Student: An arginine on one of the target's helices meets all three CDR loops of this nanobody. The target is a DNA-binding GntR family transcriptional regulator from Alphaproteobacteria.

Its sequence is: MAGDAIADLFVDRILEGLNAPGSRLTEREIASVAGCTHARAREALHHLEKAGAVRMFRHRGAVVLSAEDAPPQEIEAVWARLLSLLETLAGERLSASNSDLDARARFAAETAQLDRLGALAGDLKLTVLLKRLALHRAIVSVSA

The starting nanobody is: EVQLVESGGGLVQAGGSLRLSCVASGITLRSRVLAWYRQPPGNERDWVATIYRDHLLYADSVKGRFTVSRDNAKNTLYLQMNSLEPEDTATYYCWDPDAKIWGQGTLVTVSS

Co-folded model of the target and the binder:
């Protein structure tokens, strides 16, 4: 996940469509939800950016990523190449998720598999990159 | 049309326990962020706890003593308050940050 309790809450909100792709996510909203200081809310925004859920703006807080942030074809091409590499190193393939799951549940299941493949492959950096791509792909799928 | 109605407040001795309820209408709690706030006499509202899905967040002042939970079948949010102290005296409110709706509040008084 994003590695921060407040940021993890907002990843789930984004994947459930409560914070739409392309919409603003402000320090004020985060502080209101979590009852924290603006400094703590900004810290959560940085965790969200590091996870690949938002892009930071100086005057606006953050914007939830959308298809406008990168062409979907480029994201999918990079995803396919990096995933193939991780699978080769791990000796195992990523299993398709249950199509009945919503975006949040599909992302959680996919992330758990990526962590397992990363452990088998012994490649933490590749796993982190794939998880960032997985989140971006999942967020875009909510709006598509 | 979202409405939040708190209940369960009252007078309790220090060290005692109390469970607050917040009944929601117009929303399904399973998919909503809900929070408890409290307003001590003469002071601003302070955040107490937040629940969203499996995410449970607590203010430092109540960690280990208070538990937030929900019953989706009854569309009700709970706040279990244990080891109450006089400093916990406040009007307790439900808050839905997405709908920007407060409940009417329920008074908790903790006597020494």
């Amino acid at each position: 996940m994003a590695g921060d309790a407040i940021a993890d809450l907002f990843v789930d909100r984004i994947l459930e469509g409560l914070n739409a792709p392309g919409s603003r996510l402000t320090e004020r909203e985060i502080a209101s939800v979590a009852g924290c200081t603006h400094a703590r809310a900004r810290e959560a925004l940085h965790h969200l950016e590091k996870a690949g859920a938002v892009r930071m703006f100086r005057h606006r807080g953050a914007v939830v990523l959308s298809a406008e942030d990168a062409p979907p074809q480029e994201i999918e091409a990079v995803w396919a190449r990096l995933l193939s590499l991780l699978e080769t190193l791990a000796g195992e393939r990523l299993s398709a998720s249950n199509s009945d799951l919503d975006a949040r549940a599909r992302f959680a299941a996919e992330t758990a598999q990526l962590d397992r493949l990363g452990a088998l492959a012994g490649d933490l950096k590749l796993t982190v990159l794939l998880k960032r791509l997985a989140l971006h792909r999942a967020i875009v799928s909510v709006s598509a | 049309e979202v409405q939040l109605v708190e209940s369960g407040g009252g007078l309790v001795q220090a060290g005692g326990s109390l469970r607050l309820s917040c009944v929601a209408s117009g929303i399904t709690l399973r998919s909503r962020v809900l929070a408890w706030y409290r307003q001590p006499p003469g002071n601003e509202r302070d955040w107490v706890a937040t629940i969203y899905r499996d995410h449970l967040l607590y203010a430092d002042s109540v960690k280990g003593r208070f538990t937030v939970s929900r019953d989706n079948a009854k569309n009700t949010l709970y706040l279990q308050m244990n080891s109450l102290e006089p400093e916990d005296t406040a009007t307790y409110y439900c808050w839905d940050p997405d709908a920007k709706i407060w409940g009417q509040g329920t008074l908790v008084t903790v006597s020494s």

How do they fit together?

Tutor: Every structure and outcome here is a model's prediction, and none is an experimental measurement. That arginine, Arg13, touches the binder's Val33 and Tyr52 and forms a salt bridge with its Asp98. CDR2 lies along the same helix, while the binder's Tyr37, Trp47 and Thr50 meet the target's stretch from Ser32 to Gly35. Each step makes a change in the parent, meaning the best design so far.

Student: What does Y52S do to complex formation?

Tutor: It is predicted to be strongly disfavoured. In CDR2, Tyr52 rests against the target's Leu9, Asp12, Arg13 and Leu18 and hydrogen-bonds to Glu16. With serine, no reliable binding arrangement emerges, probably because so small a side chain cannot cover that patch.

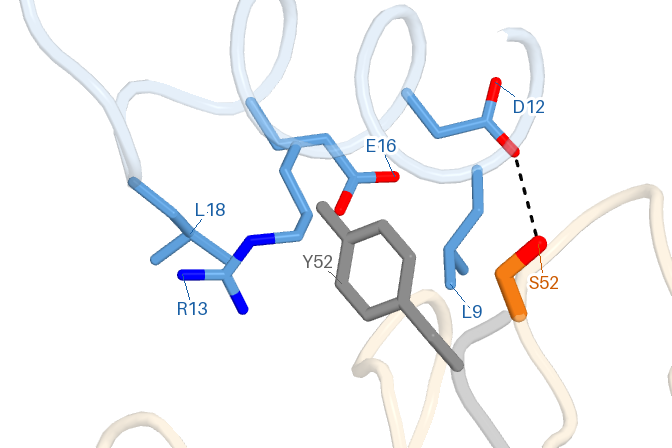
Y52S, with the old side chain gray, the new one orange, and target residues Leu9, Asp12, Arg13, Glu16 and Leu18 blue. The close-ups each come from a single predicted structure, whose polar contacts are dashed; the discussion ignores those that don't recur across predictions.

Student: Is binding worse or better with H55N?

Tutor: Far worse, by prediction. His55, also in CDR2, lies against the target's Asp8, Leu9 and Asp12 and hydrogen-bonds to Asp12. Asparagine can form hydrogen bonds too, yet this variant cannot be placed with confidence, suggesting that the ring matters.

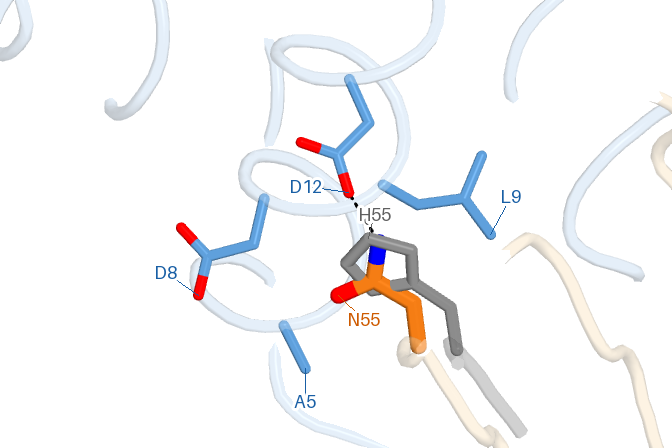
H55N beside target residues Ala5, Asp8, Leu9 and Asp12.

Student: Could H55K cost the binder some of its grip?

Tutor: Yes, the modelled grip loosens greatly. Lysine might seem suited to the two target aspartates that histidine touches, but again there is no dependable complex. Positive charge apparently cannot replace histidine's fit, and the starting design remains the parent.

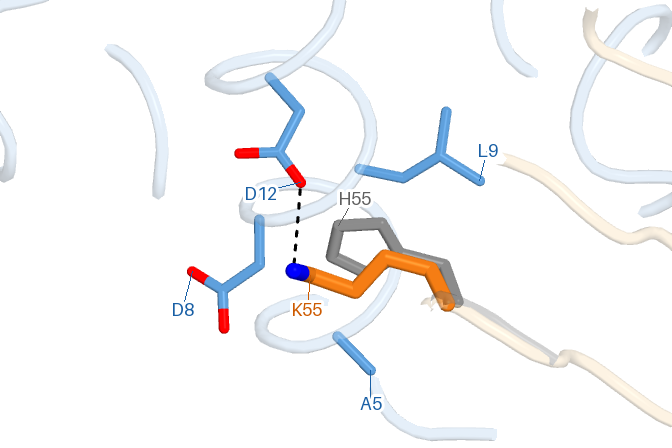
H55K beside target residues Ala5, Asp8, Leu9 and Asp12.

Student: Tell me whether Y52F binds better or worse than the parent.

Tutor: Better, as computed, and it becomes the parent. Phenylalanine gives up the hydrogen bond to the target's Glu16 but keeps the contacts with Leu9, Asp12, Arg13 and Leu18, and the binder's Leu57 now reaches the target's Met1. The ring seems to be the useful part, while the hydroxyl may cost more to pull from water than its bond repays.

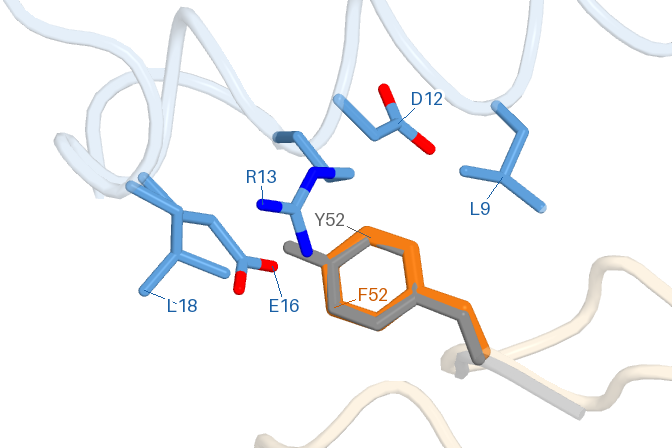
Y52F among target residues Leu9, Asp12, Arg13, Glu16 and Leu18.

Student: Predict the effect of R53L on complex formation.

Tutor: It is predicted to be favoured, so the change is carried forward. Arg53 in CDR2 forms a salt bridge with the target's Glu16 but also sits near its Arg104. Leucine nestles against both, and against Asp12. Relief from like-charge repulsion, together with this packing, plausibly outweighs the lost bridge.

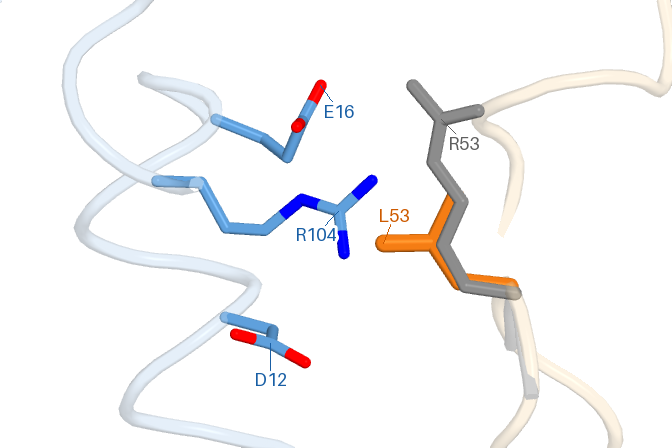
R53L with target residues Asp12, Glu16 and Arg104.

Student: Is binding worse or better with S31N?

Tutor: Neither; predicted binding is about unchanged, and the parent keeps serine. Either side chain at this CDR1 position only grazes the target's Glu16 and Leu18. The binder's Asp98 comes near the target's Glu29, with no evident penalty.

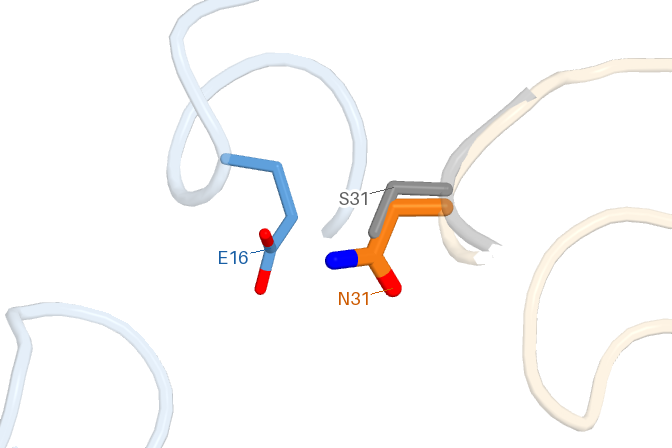
S31N near the target's Glu16.

Student: Could L56I loosen the grip?

Tutor: No, the computed grip stays much as before, and leucine remains. Although its CDR2 neighbours touch the target, neither leucine nor isoleucine makes a lasting contact here.

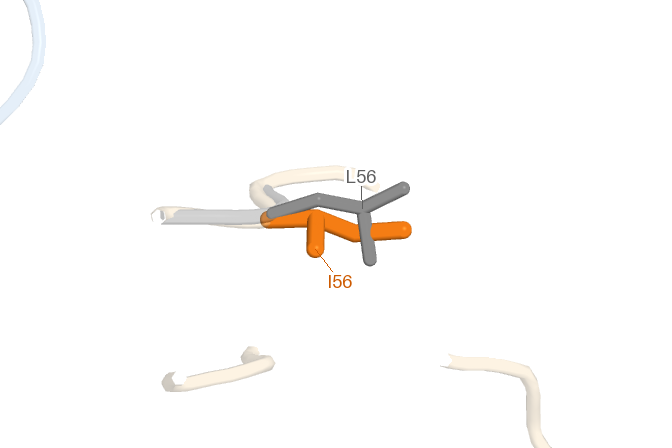
L56I, with no target residue near enough to draw.

Student: Does T28N leave binding better or worse than the parent's?

Tutor: Neither; the predictions look about equal, so threonine stays. This CDR1 position has no consistent contact with the target before or after.

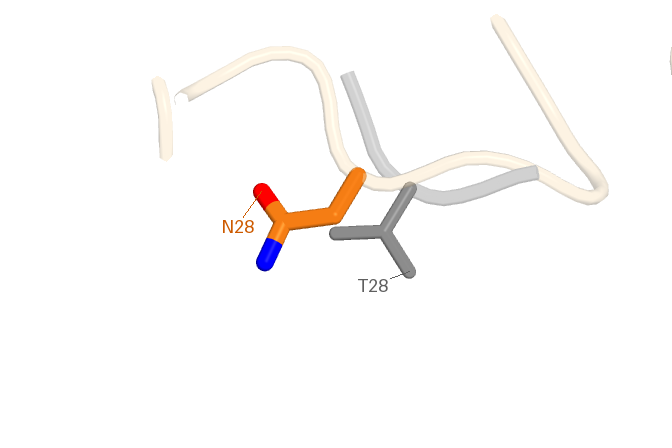
T28N, with no target residue close enough to show.

Student: How does V33T affect complex formation?

Tutor: It is predicted to be favoured, and Thr33 joins Phe52 and Leu53 in the parent. The binder's Val33, in CDR1, leans on the target's Arg13 and the target's own Val33. Threonine is similar in shape but trades that packing for a hydrogen bond to Arg13. The binder's Thr50 also gains contact with the target's Val33, and its Trp95 hydrogen-bonds to the target's Ser32, so the benefit may be spread across these contacts.

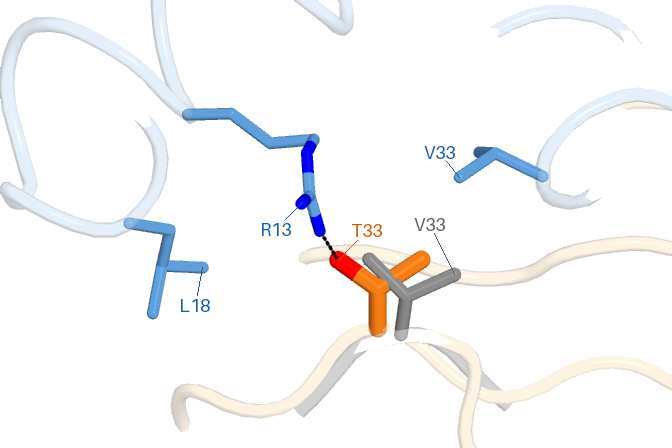
V33T with target residues Arg13, Leu18 and Val33.

Student: On this parent, is binding worse or better with S31N?

Tutor: Neither; it is expected to stay about level, so serine is retained. Both residues merely brush the target's Leu18, which probably leaves little to gain or lose.

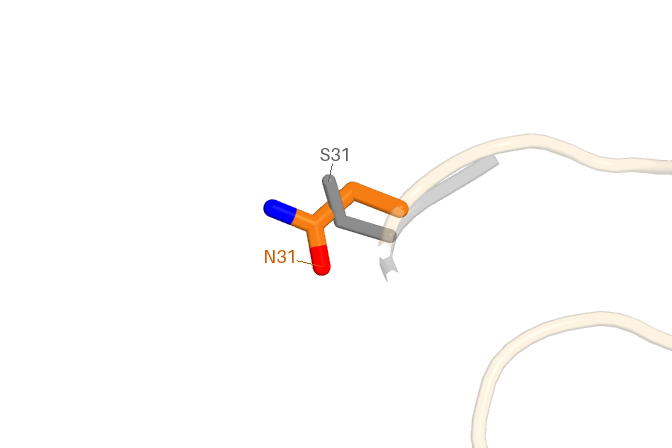
S31N, with no target residue within drawing distance.

Student: Could D98K cost some grip?

Tutor: Yes, the predicted grip loosens sharply. Asp98 in CDR3 pairs with the target's Arg13, though it also lies near the negative Glu29. Lysine holds on to neither. The binder's Thr33 gains contact with the target's Val33, while Phe52 loses one it has in the parent, with the target's Glu16. The salt bridge appears to be worth more than the nearby repulsion costs.

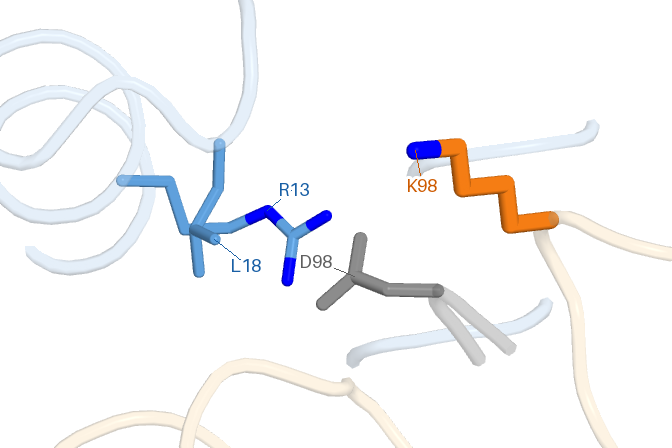
D98K with target residues Arg13 and Leu18.

Student: Tell me whether F52W binds better or worse than the parent.

Tutor: Far worse, as modelled. Tryptophan keeps most of phenylalanine's contacts but loses the target's Leu9, and the binder's Leu53 parts from the target's Arg104. The binder's Asp54 gains a salt bridge to that arginine and its Leu57 meets the target's Ala34, without making up the difference. The larger ring may push CDR2 out of its fit.

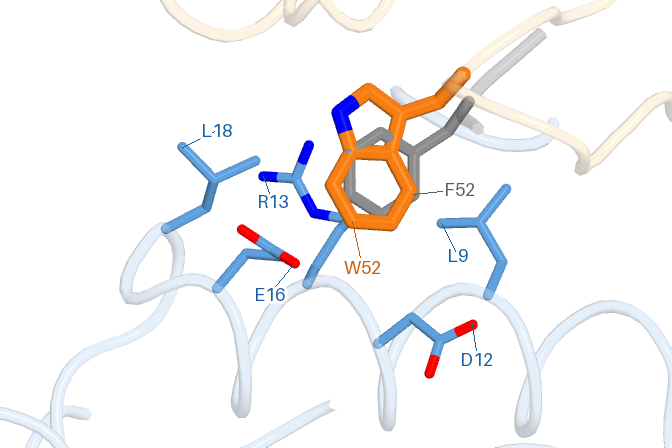
F52W among target residues Leu9, Asp12, Arg13, Glu16 and Leu18.

Student: What is the prediction for complex formation with P97D?

Tutor: It is predicted to be essentially unaffected, so proline stays. Pro97 in CDR3 rests on the target's Val33, whereas aspartate only skims Arg13, Ser32 and Val33. The binder loses Thr50's packing and Trp95's hydrogen bond, but its Leu57 reaches the target's Ala34 and its Asp98 is clear of the target's Glu29. These effects may cancel.

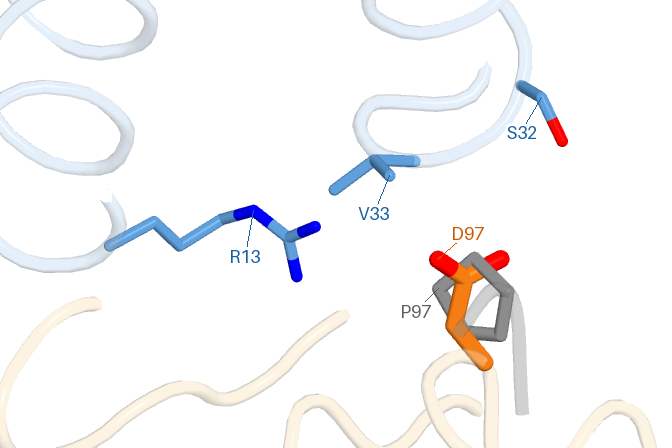
P97D with target residues Arg13, Ser32 and Val33.

Student: Is binding worse or better with T33Y?

Tutor: Predicted binding is far worse. Tyrosine gives up the hydrogen bond to the target's Arg13, lies against Leu9, Arg13 and Val33, and bonds to that valine's backbone. Meanwhile the binder's Thr50 loses both its bond and its packing there, and His55 no longer presses against the target's Asp12. The bulky ring seems to win contacts at its neighbours' expense.

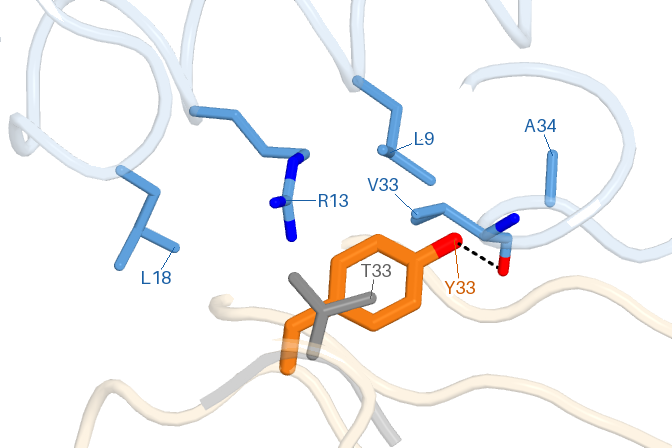
T33Y among target residues Leu9, Arg13, Leu18, Val33 and Ala34.

Student: Could L53F weaken the grip?

Tutor: No, the expected grip is about the same, and the parent keeps leucine. Phenylalanine still touches the target's Glu16 and Arg104 but not Asp12, while the binder's Leu57 picks up the target's Ala34. Either hydrophobic side chain appears to serve.

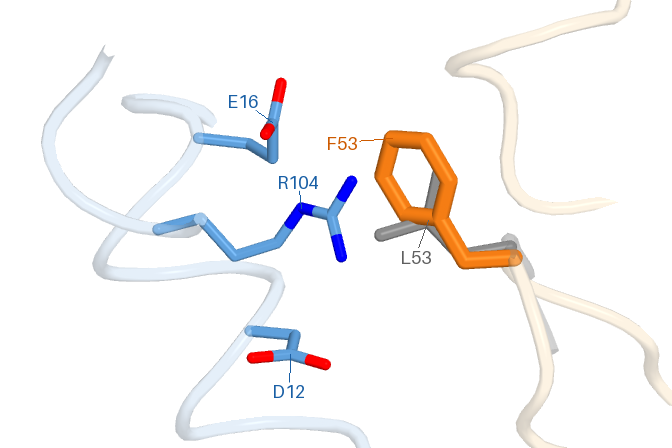
L53F with target residues Asp12, Glu16 and Arg104.

Student: Does D98W bind better or worse than the parent?

Tutor: Far worse, according to the prediction. No trustworthy placement emerges, so there are no new contacts to interpret. Like lysine, tryptophan cannot form aspartate's salt bridge with the target's Arg13, which is a likely shared cause.

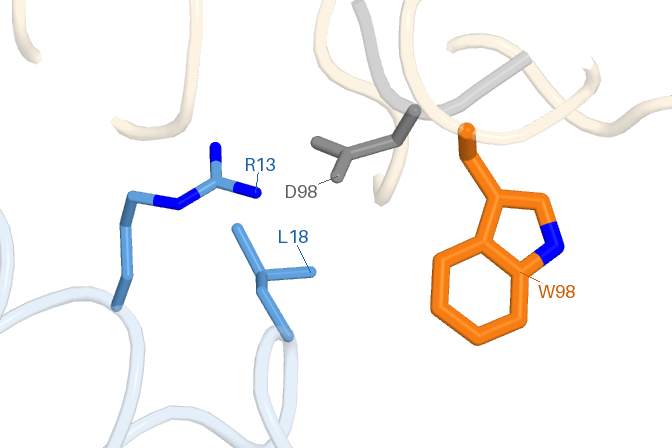
D98W with target residues Arg13 and Leu18.

Student: Predict what L57E does to complex formation.

Tutor: It is predicted to be heavily disfavoured. Leu57 in CDR2 covers the target's Met1, Ala5 and Leu9, whereas glutamate keeps only Met1. The binder's Thr50 also loses its packing against the target's Val33. A carboxylate probably suits this nonpolar patch poorly, since little there could replace the water around it.

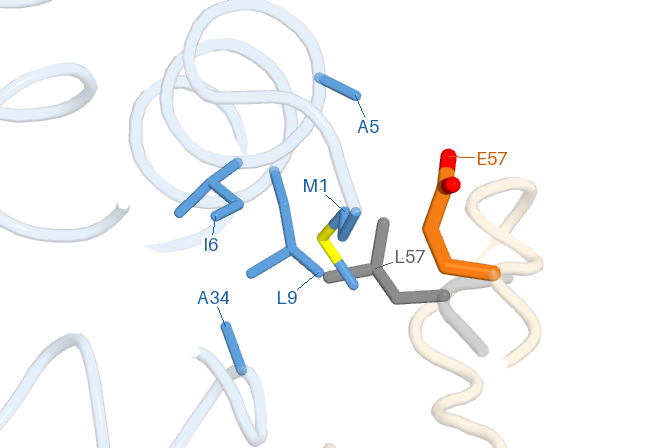
L57E with target residues Met1, Ala5, Ile6, Leu9 and Ala34.

Student: Is binding worse or better with T50R?

Tutor: Far worse, as computed. Thr50 in CDR2 touches the target's Val33 and bonds to its backbone. Arginine does both, adding a bond to Ser32's backbone and contact with Ala34. However, the binder's Tyr37 and Trp47 lose those very interactions, and its Leu57 leaves the target's Ala5. The long side chain seems to displace the framework from the target.

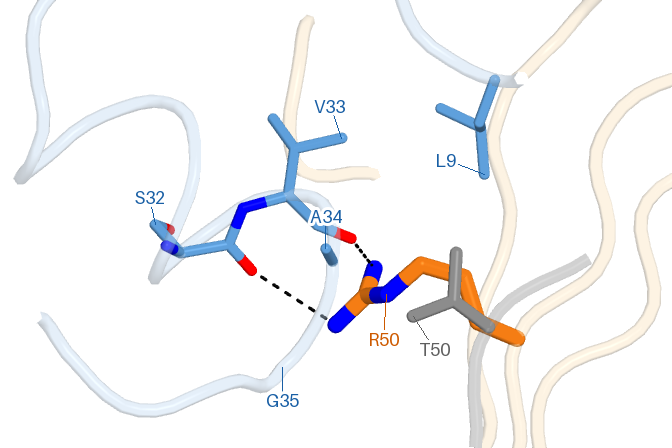
T50R among target residues Leu9, Ser32, Val33, Ala34 and Gly35.

Student: Which design comes out best overall?

Tutor: The one carrying V33T, Y52F and R53L. It is predicted to bind far better than the start, with a confidently modelled interface.

Its sequence is: EVQLVESGGGLVQAGGSLRLSCVASGITLRSRTLAWYRQPPGNERDWVATIFLDHLLYADSVKGRFTVSRDNAKNTLYLQMNSLEPEDTATYYCWDPDAKIWGQGTLVTVSS

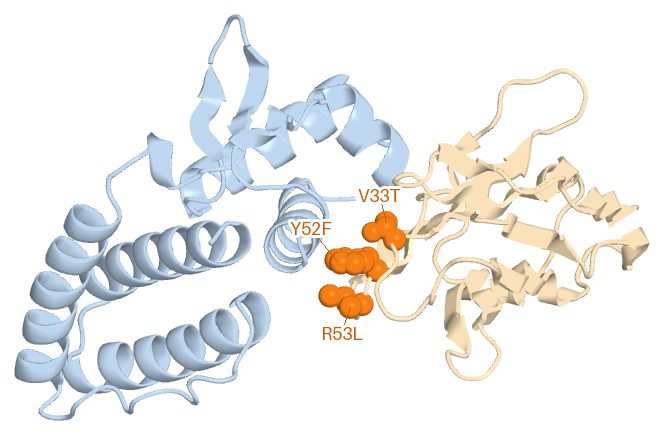
The whole final complex, with the target pale blue, the binder pale orange, and the side chains changed by V33T, Y52F and R53L as orange spheres.

Student: What does this target want from a binder?

Tutor: The predictions favour polar partners for the target's Arg13: a small hydrogen-bonding threonine at binder position 33 and a negative aspartate at 98. Along the same helix they favour a closely fitting CDR2, with phenylalanine at 52, a hydrophobic leucine or phenylalanine at 53, histidine at 55 by the target's Asp12, and leucine at 57 over the nonpolar patch. A compact Thr50 appears to leave room for the binder's Tyr37 and Trp47 along the target's Ser32 to Gly35. The changes tried at binder positions 28, 31, 56 and 97 make little difference.

The predictions argue against shrinking or enlarging the ring system at binder position 52, replacing His55 with asparagine or lysine, placing positive charge beside the target's Arg104, putting an acid at 57, or giving up Asp98's salt bridge. They also disfavour bulk at 33 and 50, where new contacts come at the cost of those the binder already makes.